Mutations in a minibinder against an archaeal RelE/ParE family toxin

The target was a type II toxin-antitoxin system RelE/ParE family toxin from Archaea, or possibly one domain of it.

Target sequence: MPYEIIIPEKIQRIIDKKCDNHLKKRLYTKLLKLENAPQSYAKPLRVPLAGIWEIYFEKRWRVLFEINENEKMIIIVGFKHKDEMA

Starting binder sequence: QVTLRRALFDLIFEIVKNEILRKAKEDGLLPLFSEEELFKELVKELRKAYKSEVGPIDDETFKRRVEEKRREFAEYRKALLQ

Computed backbone of the complex, before any changes:
Amino acid sequence: MPYEIIIPEKIQRIIDKKCDNHLKKRLYTKLLKLENAPQSYAKPLRVPLAGIWEIYFEKRWRVLFEINENEKMIIIVGFKHKDEMA
Amino acid sequence: QVTLRRALFDLIFEIVKNEILRKAKEDGLLPLFSEEELFKELVKELRKAYKSEVGPIDDETFKRRVEEKRREFAEYRKALLQ
């Protein structure tokens, strides 16, 4: 079964502020790839962010997400410019 | 909150809506087509774009989500006619 990908309202507002509709469509289309094999495309972050995964989007962006294996859900928890990452 | 696939549906609807109505307005054709004629063209393009960019969607779900957008479409068209 594919993972269901959830975008919380706070994250939607961040994406809406940072992306026009065409960039947003490319972002969401990239995220569709996580539906079937999220761990194949992403790498886990280390402590203190353990349990969070990241993928790159168009070089300068990072998308952060959590995986709930029991519910088969992916929850988007961050959308950050590479310069905002430690 | 929203699912990714619903967010894509809403986004593609917005993009297709703007292209159809903006083009019709720019061409001077907006008053010549009824709301229903324009909405049918939108639905046709939306189904094509969604299948191409996202994937299959069951017909009942597609029709329901389209009908949820009808009021928004009518209000936008009305605003452009002013």

All structures and binding effects below were computed, and would need experiments to confirm them.

Design 1 introduced p.Gln1Ser and p.Glu45Arg into the starting binder, where Gln1 lay against target Ile6 and Glu45 had no stable contact. The variant's predicted affinity increased, and it became the baseline. Ser1 only grazed target Ile6 to Glu9 and Gln12, while Arg45 made no lasting contact, leaving the gain unexplained.

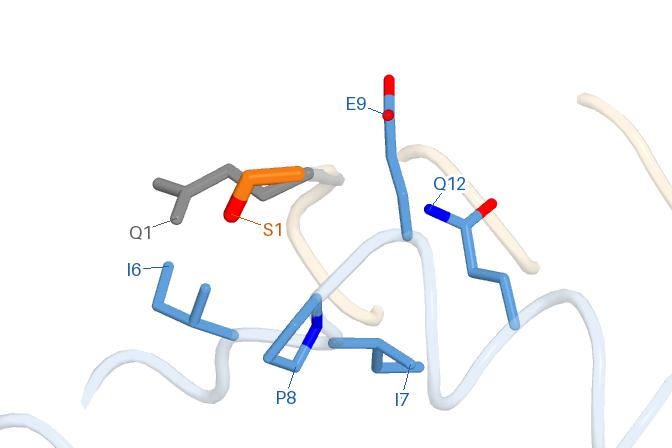
The p.Gln1Ser site by target Ile6 to Glu9 and Gln12, with the old side chain gray, the new one orange and target residues blue. The close-ups each come from a single predicted structure, whose polar contacts are dashed; some don't hold up in repeat predictions, and the text doesn't count them.

Design 2 combined p.Glu14Ser and p.Ile15Val in the first helix. Glu14 had brushed target Asn21, and Ile15 had rested on Asn21 and Lys25. Grafting these onto the baseline loosened its modelled grip. Neither replacement kept a stable contact, probably because the shorter side chains could not reach.

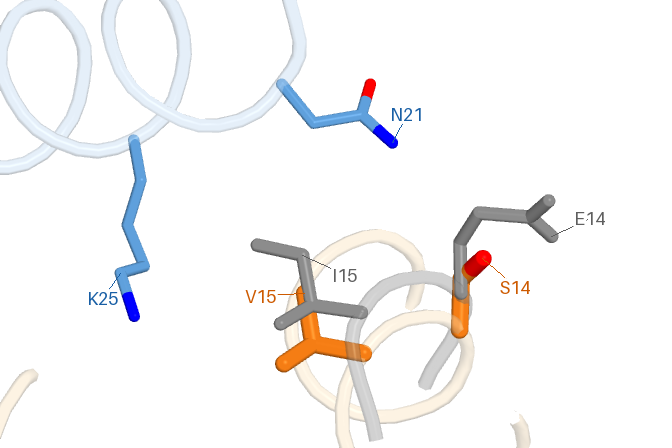
Mutations p.Ile15Val and p.Glu14Ser near target Asn21 and Lys25.

Design 3 carried p.Leu4Val and p.Ala7Trp. Leu4 had made a backbone hydrogen bond to target Ile5 and nestled among Ile5, Tyr28, Leu31 and Leu32; Ala7 had faced Tyr28. Predicted association was strongly disfavored relative to the baseline. Val4 kept those contacts and added target Ile7, while Trp7 spread onto Ile7 and Gln12. Binder Val2 lost its contact with Gln12 and Ile15 came away from the target, suggesting that the bulky indole unseated its neighbors.

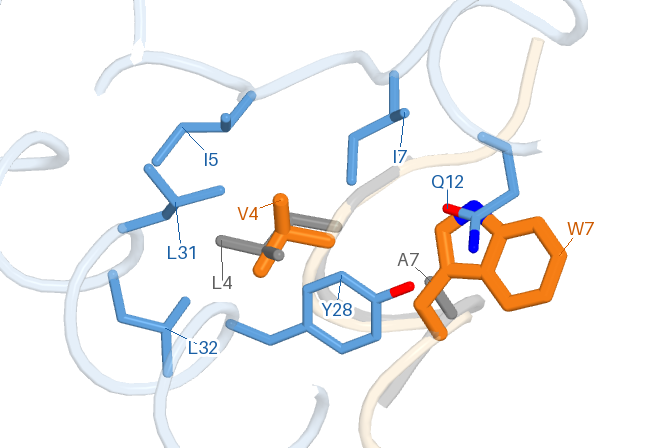
Mutations p.Leu4Val and p.Ala7Trp with target Ile5, Ile7, Gln12, Tyr28, Leu31 and Leu32.

Design 4 comprised p.Arg5Lys, p.Leu11Ala, p.Leu29Arg and p.Leu42Val. Arg5 had formed a salt bridge with target Glu35, Leu11 had covered Asn21, Lys24, Lys25 and Tyr28, and the other sites lay outside the interface. The set was predicted to benefit binding and was carried forward as the baseline. Lys5 kept the bridge and took over contact with target Leu32 from binder Leu8. Ala11 touched only target Lys25, but binder Leu8 and Ile12 now joined it there, and Glu14 settled on target Asn21. The small alanine may have let the helix sit closer, although no mutation was tested alone.

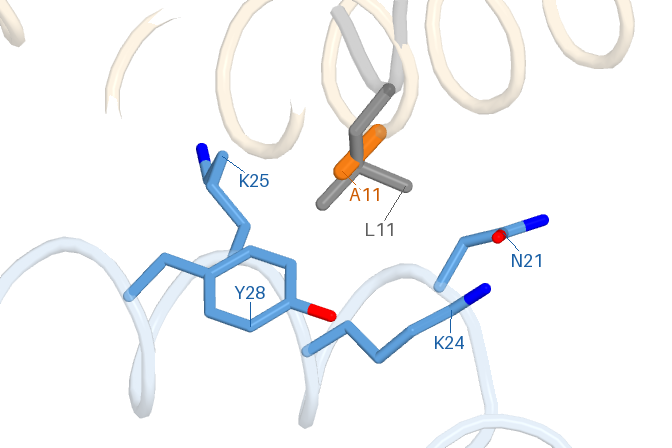
The p.Leu11Ala site facing target Asn21, Lys24, Lys25 and Tyr28.

Design 5 brought together p.Ala7Met, p.Leu8Val, p.Ala11Val and p.Glu14Ala, at positions that had touched target Tyr28, Lys25 and Asn21. Computed affinity decreased. Met7 reached target Ile7 and Val11 broadened its contacts, but Val8 lost Lys25 and Ala14 only skimmed Asn21. The binder's N-terminus rearranged, breaking Val2's backbone hydrogen bond to target Ile7, which plausibly outweighed the added packing.

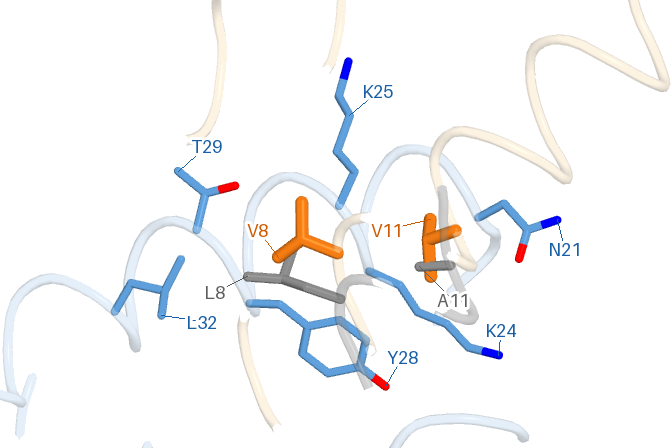
Mutations p.Ala11Val and p.Leu8Val near target Asn21, Lys24, Lys25 and Tyr28.

Design 6 paired p.Ala11Lys with p.Glu14Gln, replacing residues that met target Lys25 and Asn21, respectively. These greatly weakened the baseline's predicted hold. The binder shifted, with Lys11 lying on target Ile7 and Tyr28 and hydrogen-bonding to Gln12, while binder Gln14 disengaged and Ala7 left Tyr28. A positive charge was perhaps unwelcome beside target Lys24 and Lys25.

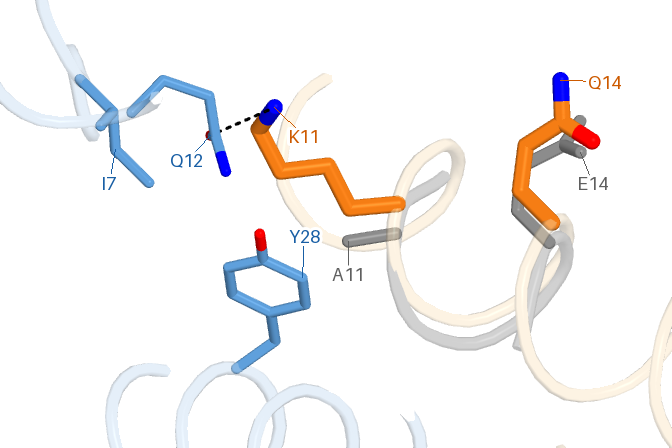
Mutations p.Ala11Lys and p.Glu14Gln with target Ile7, Gln12 and Tyr28, the old binder superimposed on the new pose.

Design 7 contained p.Ser1Thr, p.Leu4Met, p.Ile15Thr and p.Glu19Arg. In the baseline, Ser1 lay on target Pro8, Leu4 filled the hydrophobic patch, Ile15 spanned Asn21, His22 and Lys25, and Glu19 grazed His22. Modelled association was much less favorable. Met4 retained the patch and added target Ile7, Thr1 made only glancing contacts, and Arg19 made none. Thr15 exchanged its packing for a hydrogen bond to target Asn21, possibly a poor trade at a site suited to nonpolar carbon.

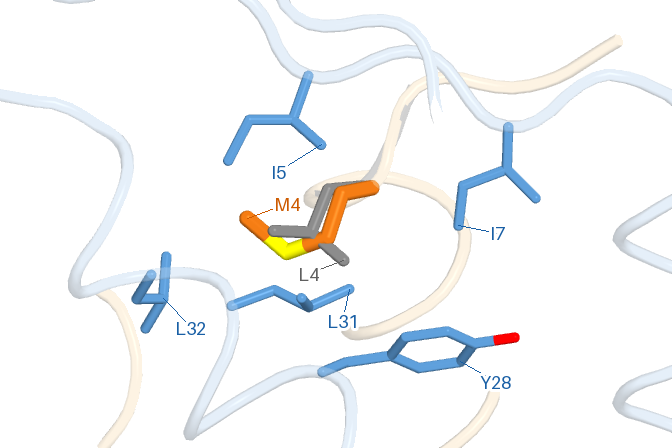
The p.Leu4Met site among target Ile5, Ile7, Tyr28, Leu31 and Leu32.

Design 8 introduced p.Ser1Arg, p.Lys5Leu, p.Ala7Arg and p.Ile12Met. The original residues had contacted, in order, target Pro8, Leu32 with Glu35, Tyr28 and Lys25. The combination was predicted to be highly detrimental. Arg7 hydrogen-bonded to target Gln12 and the Ile7 backbone, Met12 stayed on Lys25, and Arg1 brushed Ile6. However, Leu5 lost the Glu35 salt bridge, and binder Glu53 lost its bridge to target Lys25. The new hydrogen bonds apparently could not compensate.

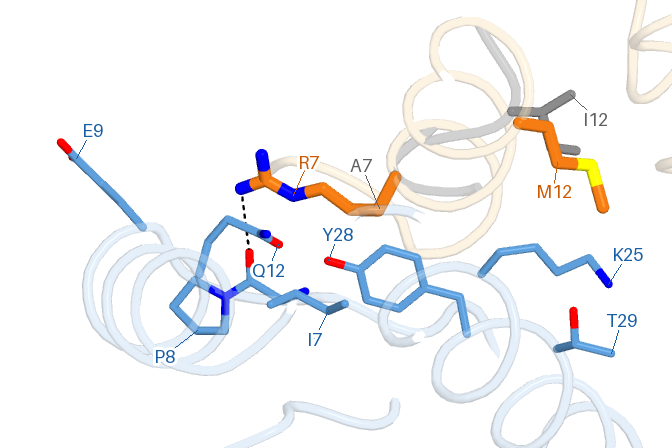
Mutations p.Ala7Arg and p.Ile12Met near target Ile7, Gln12, Lys25 and Tyr28.

Design 9 tested p.Ala7His, at the position facing target Tyr28, with p.Ile15Leu, over Asn21, His22 and Lys25. Predicted affinity fell sharply. Leu15 preserved the isoleucine's contacts, whereas His7 extended to target Ile7 and hydrogen-bonded to Gln12. Binder Val2 lost Gln12 and Leu8 lost Lys25. Crowding at position 7 again seemed plausible, though the leucine's shape may also have mattered.

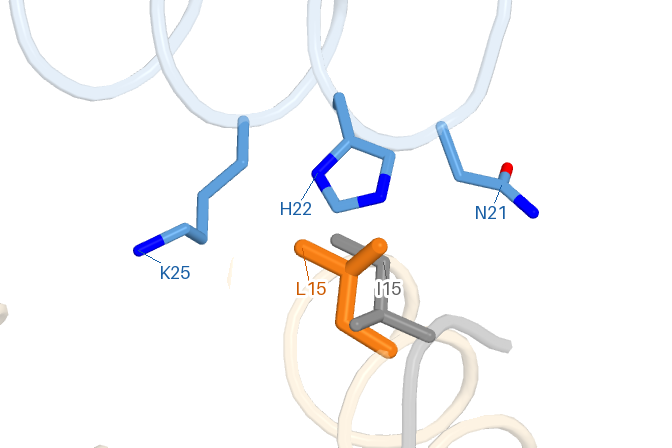
The p.Ile15Leu site against target Asn21, His22 and Lys25.

Design 10 combined p.Ser1Arg and p.Ala11Tyr, whose predecessors had rested on target Pro8 and Lys25. Adding them to the baseline markedly loosened its computed grip. Arg1 moved onto target Ile6, and Tyr11 lay on Asn21 and Lys25. Binder Val2, Ile12 and Glu14 all lost packing, as if the aromatic ring propped the helix away.

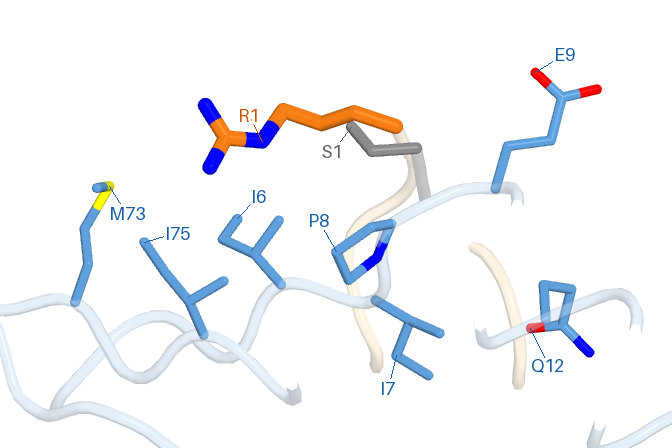
The p.Ser1Arg site near target Ile6 to Glu9 and Gln12.

Design 11 carried p.Ser1Val, beside target Pro8, and p.Ile15Tyr, over Asn21, His22 and Lys25. Association was predicted to be far less favorable than for the baseline. Val1 switched to target Ile6, Tyr15 gave up Asn21, and binder Leu8 slid from target Lys25 to Leu32. The ring may have fitted poorly, but the contribution of Val1 could not be separated.

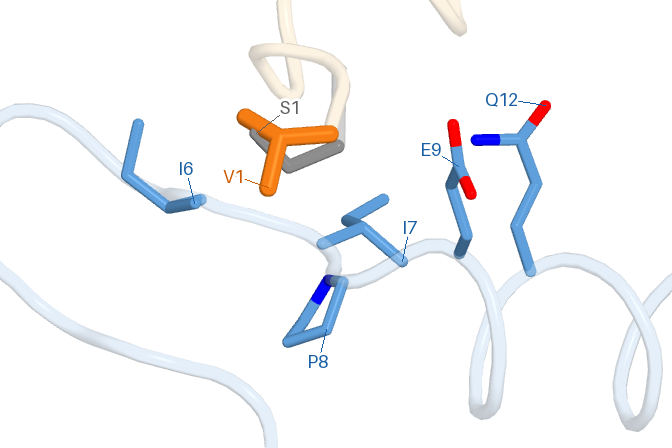
The p.Ser1Val site alongside target Ile6 to Glu9 and Gln12.

Design 12 comprised p.Thr3Ile, p.Leu4His, p.Leu8Ile and p.Glu14Phe. Thr3 had touched target Glu4, Leu4 the hydrophobic patch, Leu8 Lys25 and Tyr28, and Glu14 Asn21. These mutations were predicted to harm binding severely. No reliable binding arrangement emerged, so new contacts could not be assigned. Burying a polar histidine in the patch was one possible cause.

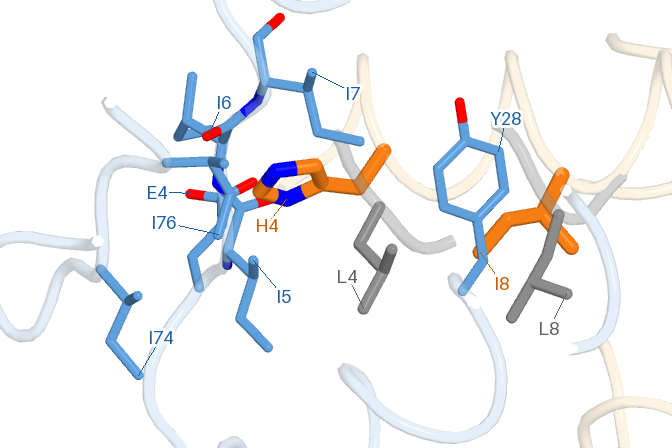
Mutations p.Leu4His and p.Leu8Ile near target Ile5, Ile7 and Tyr28, the variant superimposed on the baseline pose.

Design 13 contained p.Val2Asn, p.Ala7Gly, p.Leu8Tyr and p.Ile15Leu. Val2 had bonded to the target Ile7 backbone and leaned on Gln12, while the others had lined the target helix from Asn21 to Tyr28. Modelled affinity dropped steeply. Leu15 kept its contacts, but Gly7 scarcely reached target Tyr28 and Tyr8 retained only Lys25. Asn2 detached, binder Leu4 lost its backbone bond to target Ile5, and Ser1 swung to target Glu35. Loss of this strand-like pairing probably contributed.

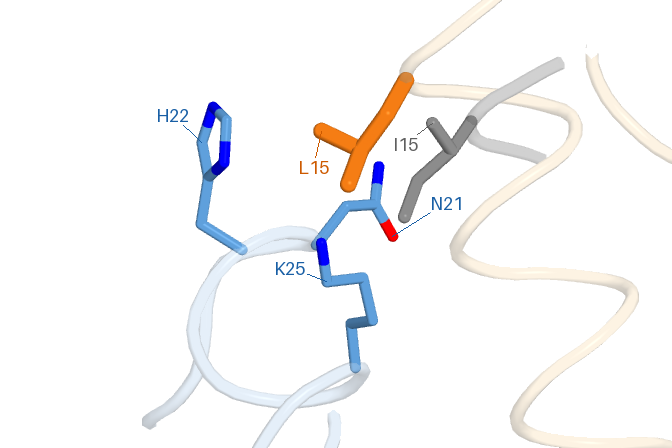
Mutation p.Ile15Leu beside target Asn21, His22 and Lys25.

Design 14 paired p.Val2Ile, at the contact with target Ile7 and Gln12, with p.Lys44Arg, outside the interface. The predicted grip was essentially unchanged, and the baseline was retained. Ile2 reproduced the valine's backbone bond and packing, consistent with their similar branched shapes, and Arg44 stayed clear of the target.

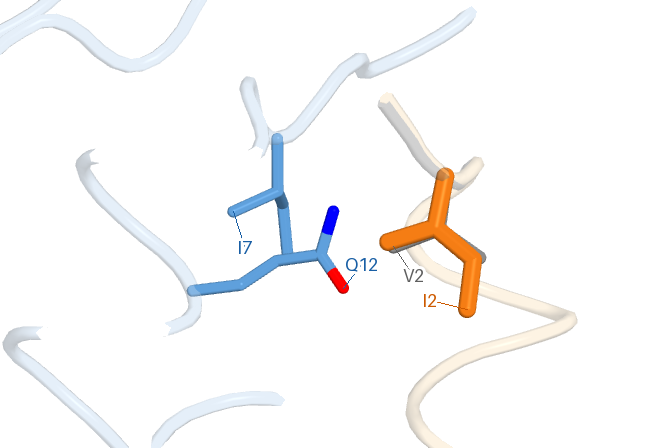
The p.Val2Ile site with target Ile7 and Gln12.

Design 15 introduced p.Ser1Ala, p.Val2Ile, p.Lys5Glu and p.Glu19Arg. The replaced residues had met, in order, target Pro8, Ile7 with Gln12, Leu32 with Glu35 and, faintly, His22. Computed association was disfavored relative to the baseline. Ile2 again held its contacts and Ala1 touched only lightly, while Glu5 and Arg19 made no stable contact. Replacing the salt bridge with a like charge near target Glu35 was the likeliest cost.

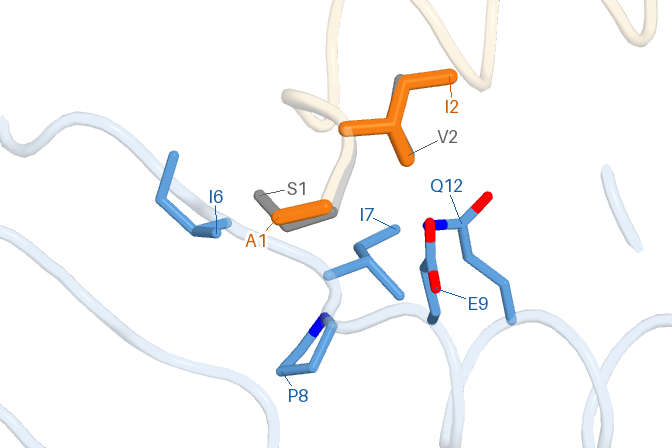
Mutations p.Val2Ile and p.Ser1Ala near target Ile6 to Glu9 and Gln12.

Design 16 combined p.Ser1Ala, p.Lys5Tyr, p.Leu8Ala and p.Glu53Ser. Ser1 had lain on target Pro8 and Leu8 on Lys25 and Tyr28, while Lys5 and Glu53 had formed salt bridges with Glu35 and Lys25. The set was predicted to be very damaging to binding. Tyr5 disengaged, Ala8 kept only target Tyr28, and Ser53 moved to Thr29 and Leu32, bonding to the Thr29 backbone. Without either charge pair, the binder probably slipped along the target helix.

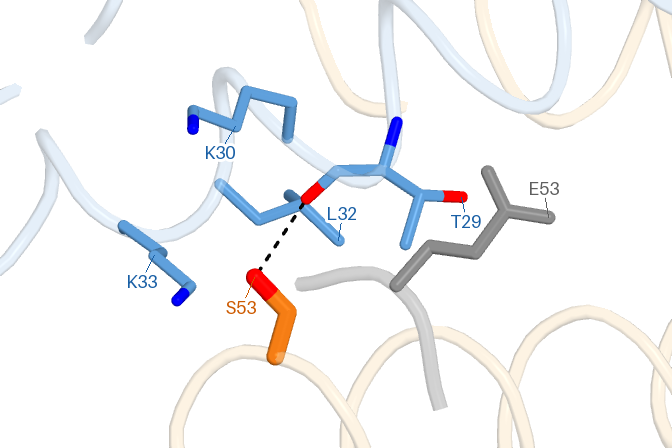
Mutation p.Glu53Ser near target Thr29 and Leu32, the old binder superimposed on the new pose.

Design 17 tested p.Leu8Ala, over target Lys25 and Tyr28, with p.Asn18Glu, which replaced a residue grazing Asn21. Predicted affinity was maintained, and the baseline stood. Ala8 kept target Tyr28 and Glu18 had no lasting contact. Binder Ala11 moved from Lys25 to Tyr28 and Val54 reached target Leu32, perhaps offsetting the truncation. This suggested that p.Leu8Ala alone did not explain design 16.

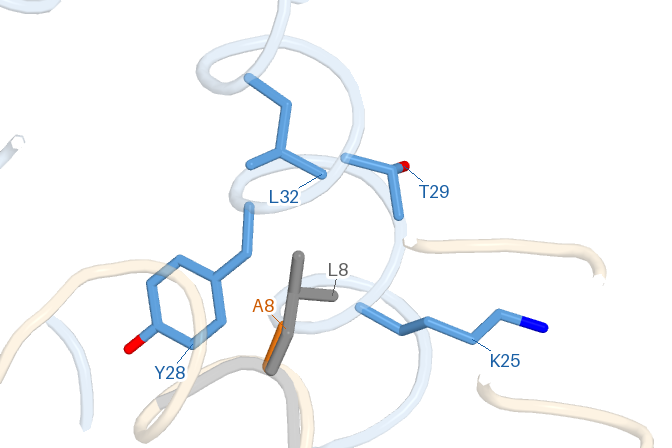
The p.Leu8Ala site facing target Lys25, Tyr28, Thr29 and Leu32.

Design 18 carried p.Leu8Phe, p.Ala11Leu, p.Glu14Gln and p.Glu19Asp. Leu8 had touched target Lys25 and Tyr28, Ala11 Lys25, Glu14 Asn21 and Glu19, faintly, His22. Together they left the modelled grip about the same and were not adopted. Phe8 added target Thr29 and Leu32, and Leu11 regained its original contacts, but binder Val2, Ile12, Gln14 and Ile15 lost some packing. Gains and losses appeared to cancel, so small size at position 11 was not a strict requirement.

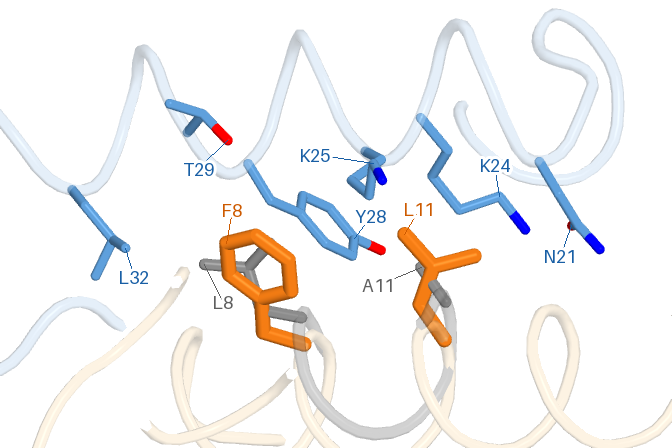
Mutations p.Leu8Phe and p.Ala11Leu with target Asn21, Lys24, Lys25, Tyr28, Thr29 and Leu32.

Design 4 was the best overall, carrying p.Gln1Ser, p.Arg5Lys, p.Leu11Ala, p.Leu29Arg, p.Leu42Val and p.Glu45Arg. Its interface was modelled with confidence, and its predicted binding far exceeded that of the starting binder.

Final binder sequence: SVTLKRALFDAIFEIVKNEILRKAKEDGRLPLFSEEELFKEVVKRLRKAYKSEVGPIDDETFKRRVEEKRREFAEYRKALLQ

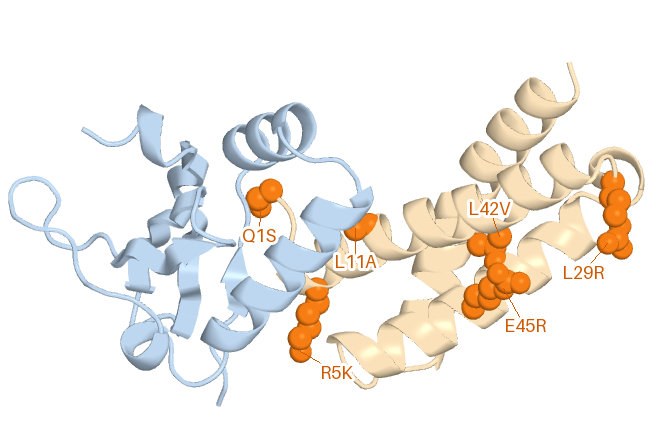
The final complex, with the target pale blue, the binder pale orange and side chains that differ from the start as orange spheres.

Because mutations were tested in groups, preferences at single positions remained inferences. The predictions favored backbone pairing of binder positions 2 and 4 with target Ile7 and Ile5, with valine or isoleucine at 2 and leucine at 4 filling the patch of target Ile5, Tyr28, Leu31 and Leu32. They also favored lysine or arginine at binder position 5 opposite target Glu35, and glutamate at 53 opposite target Lys25. Along the binder's first helix, they preferred alanine at 7 against target Tyr28 and isoleucine at 15 against Asn21, His22 and Lys25, while accepting alanine, leucine or phenylalanine at 8 and alanine or leucine at 11 in suitable combinations. They argued against bulk at 7, lysine or tyrosine at 11, replacing Leu4 or Ile15, and trading either salt bridge for contacts elsewhere.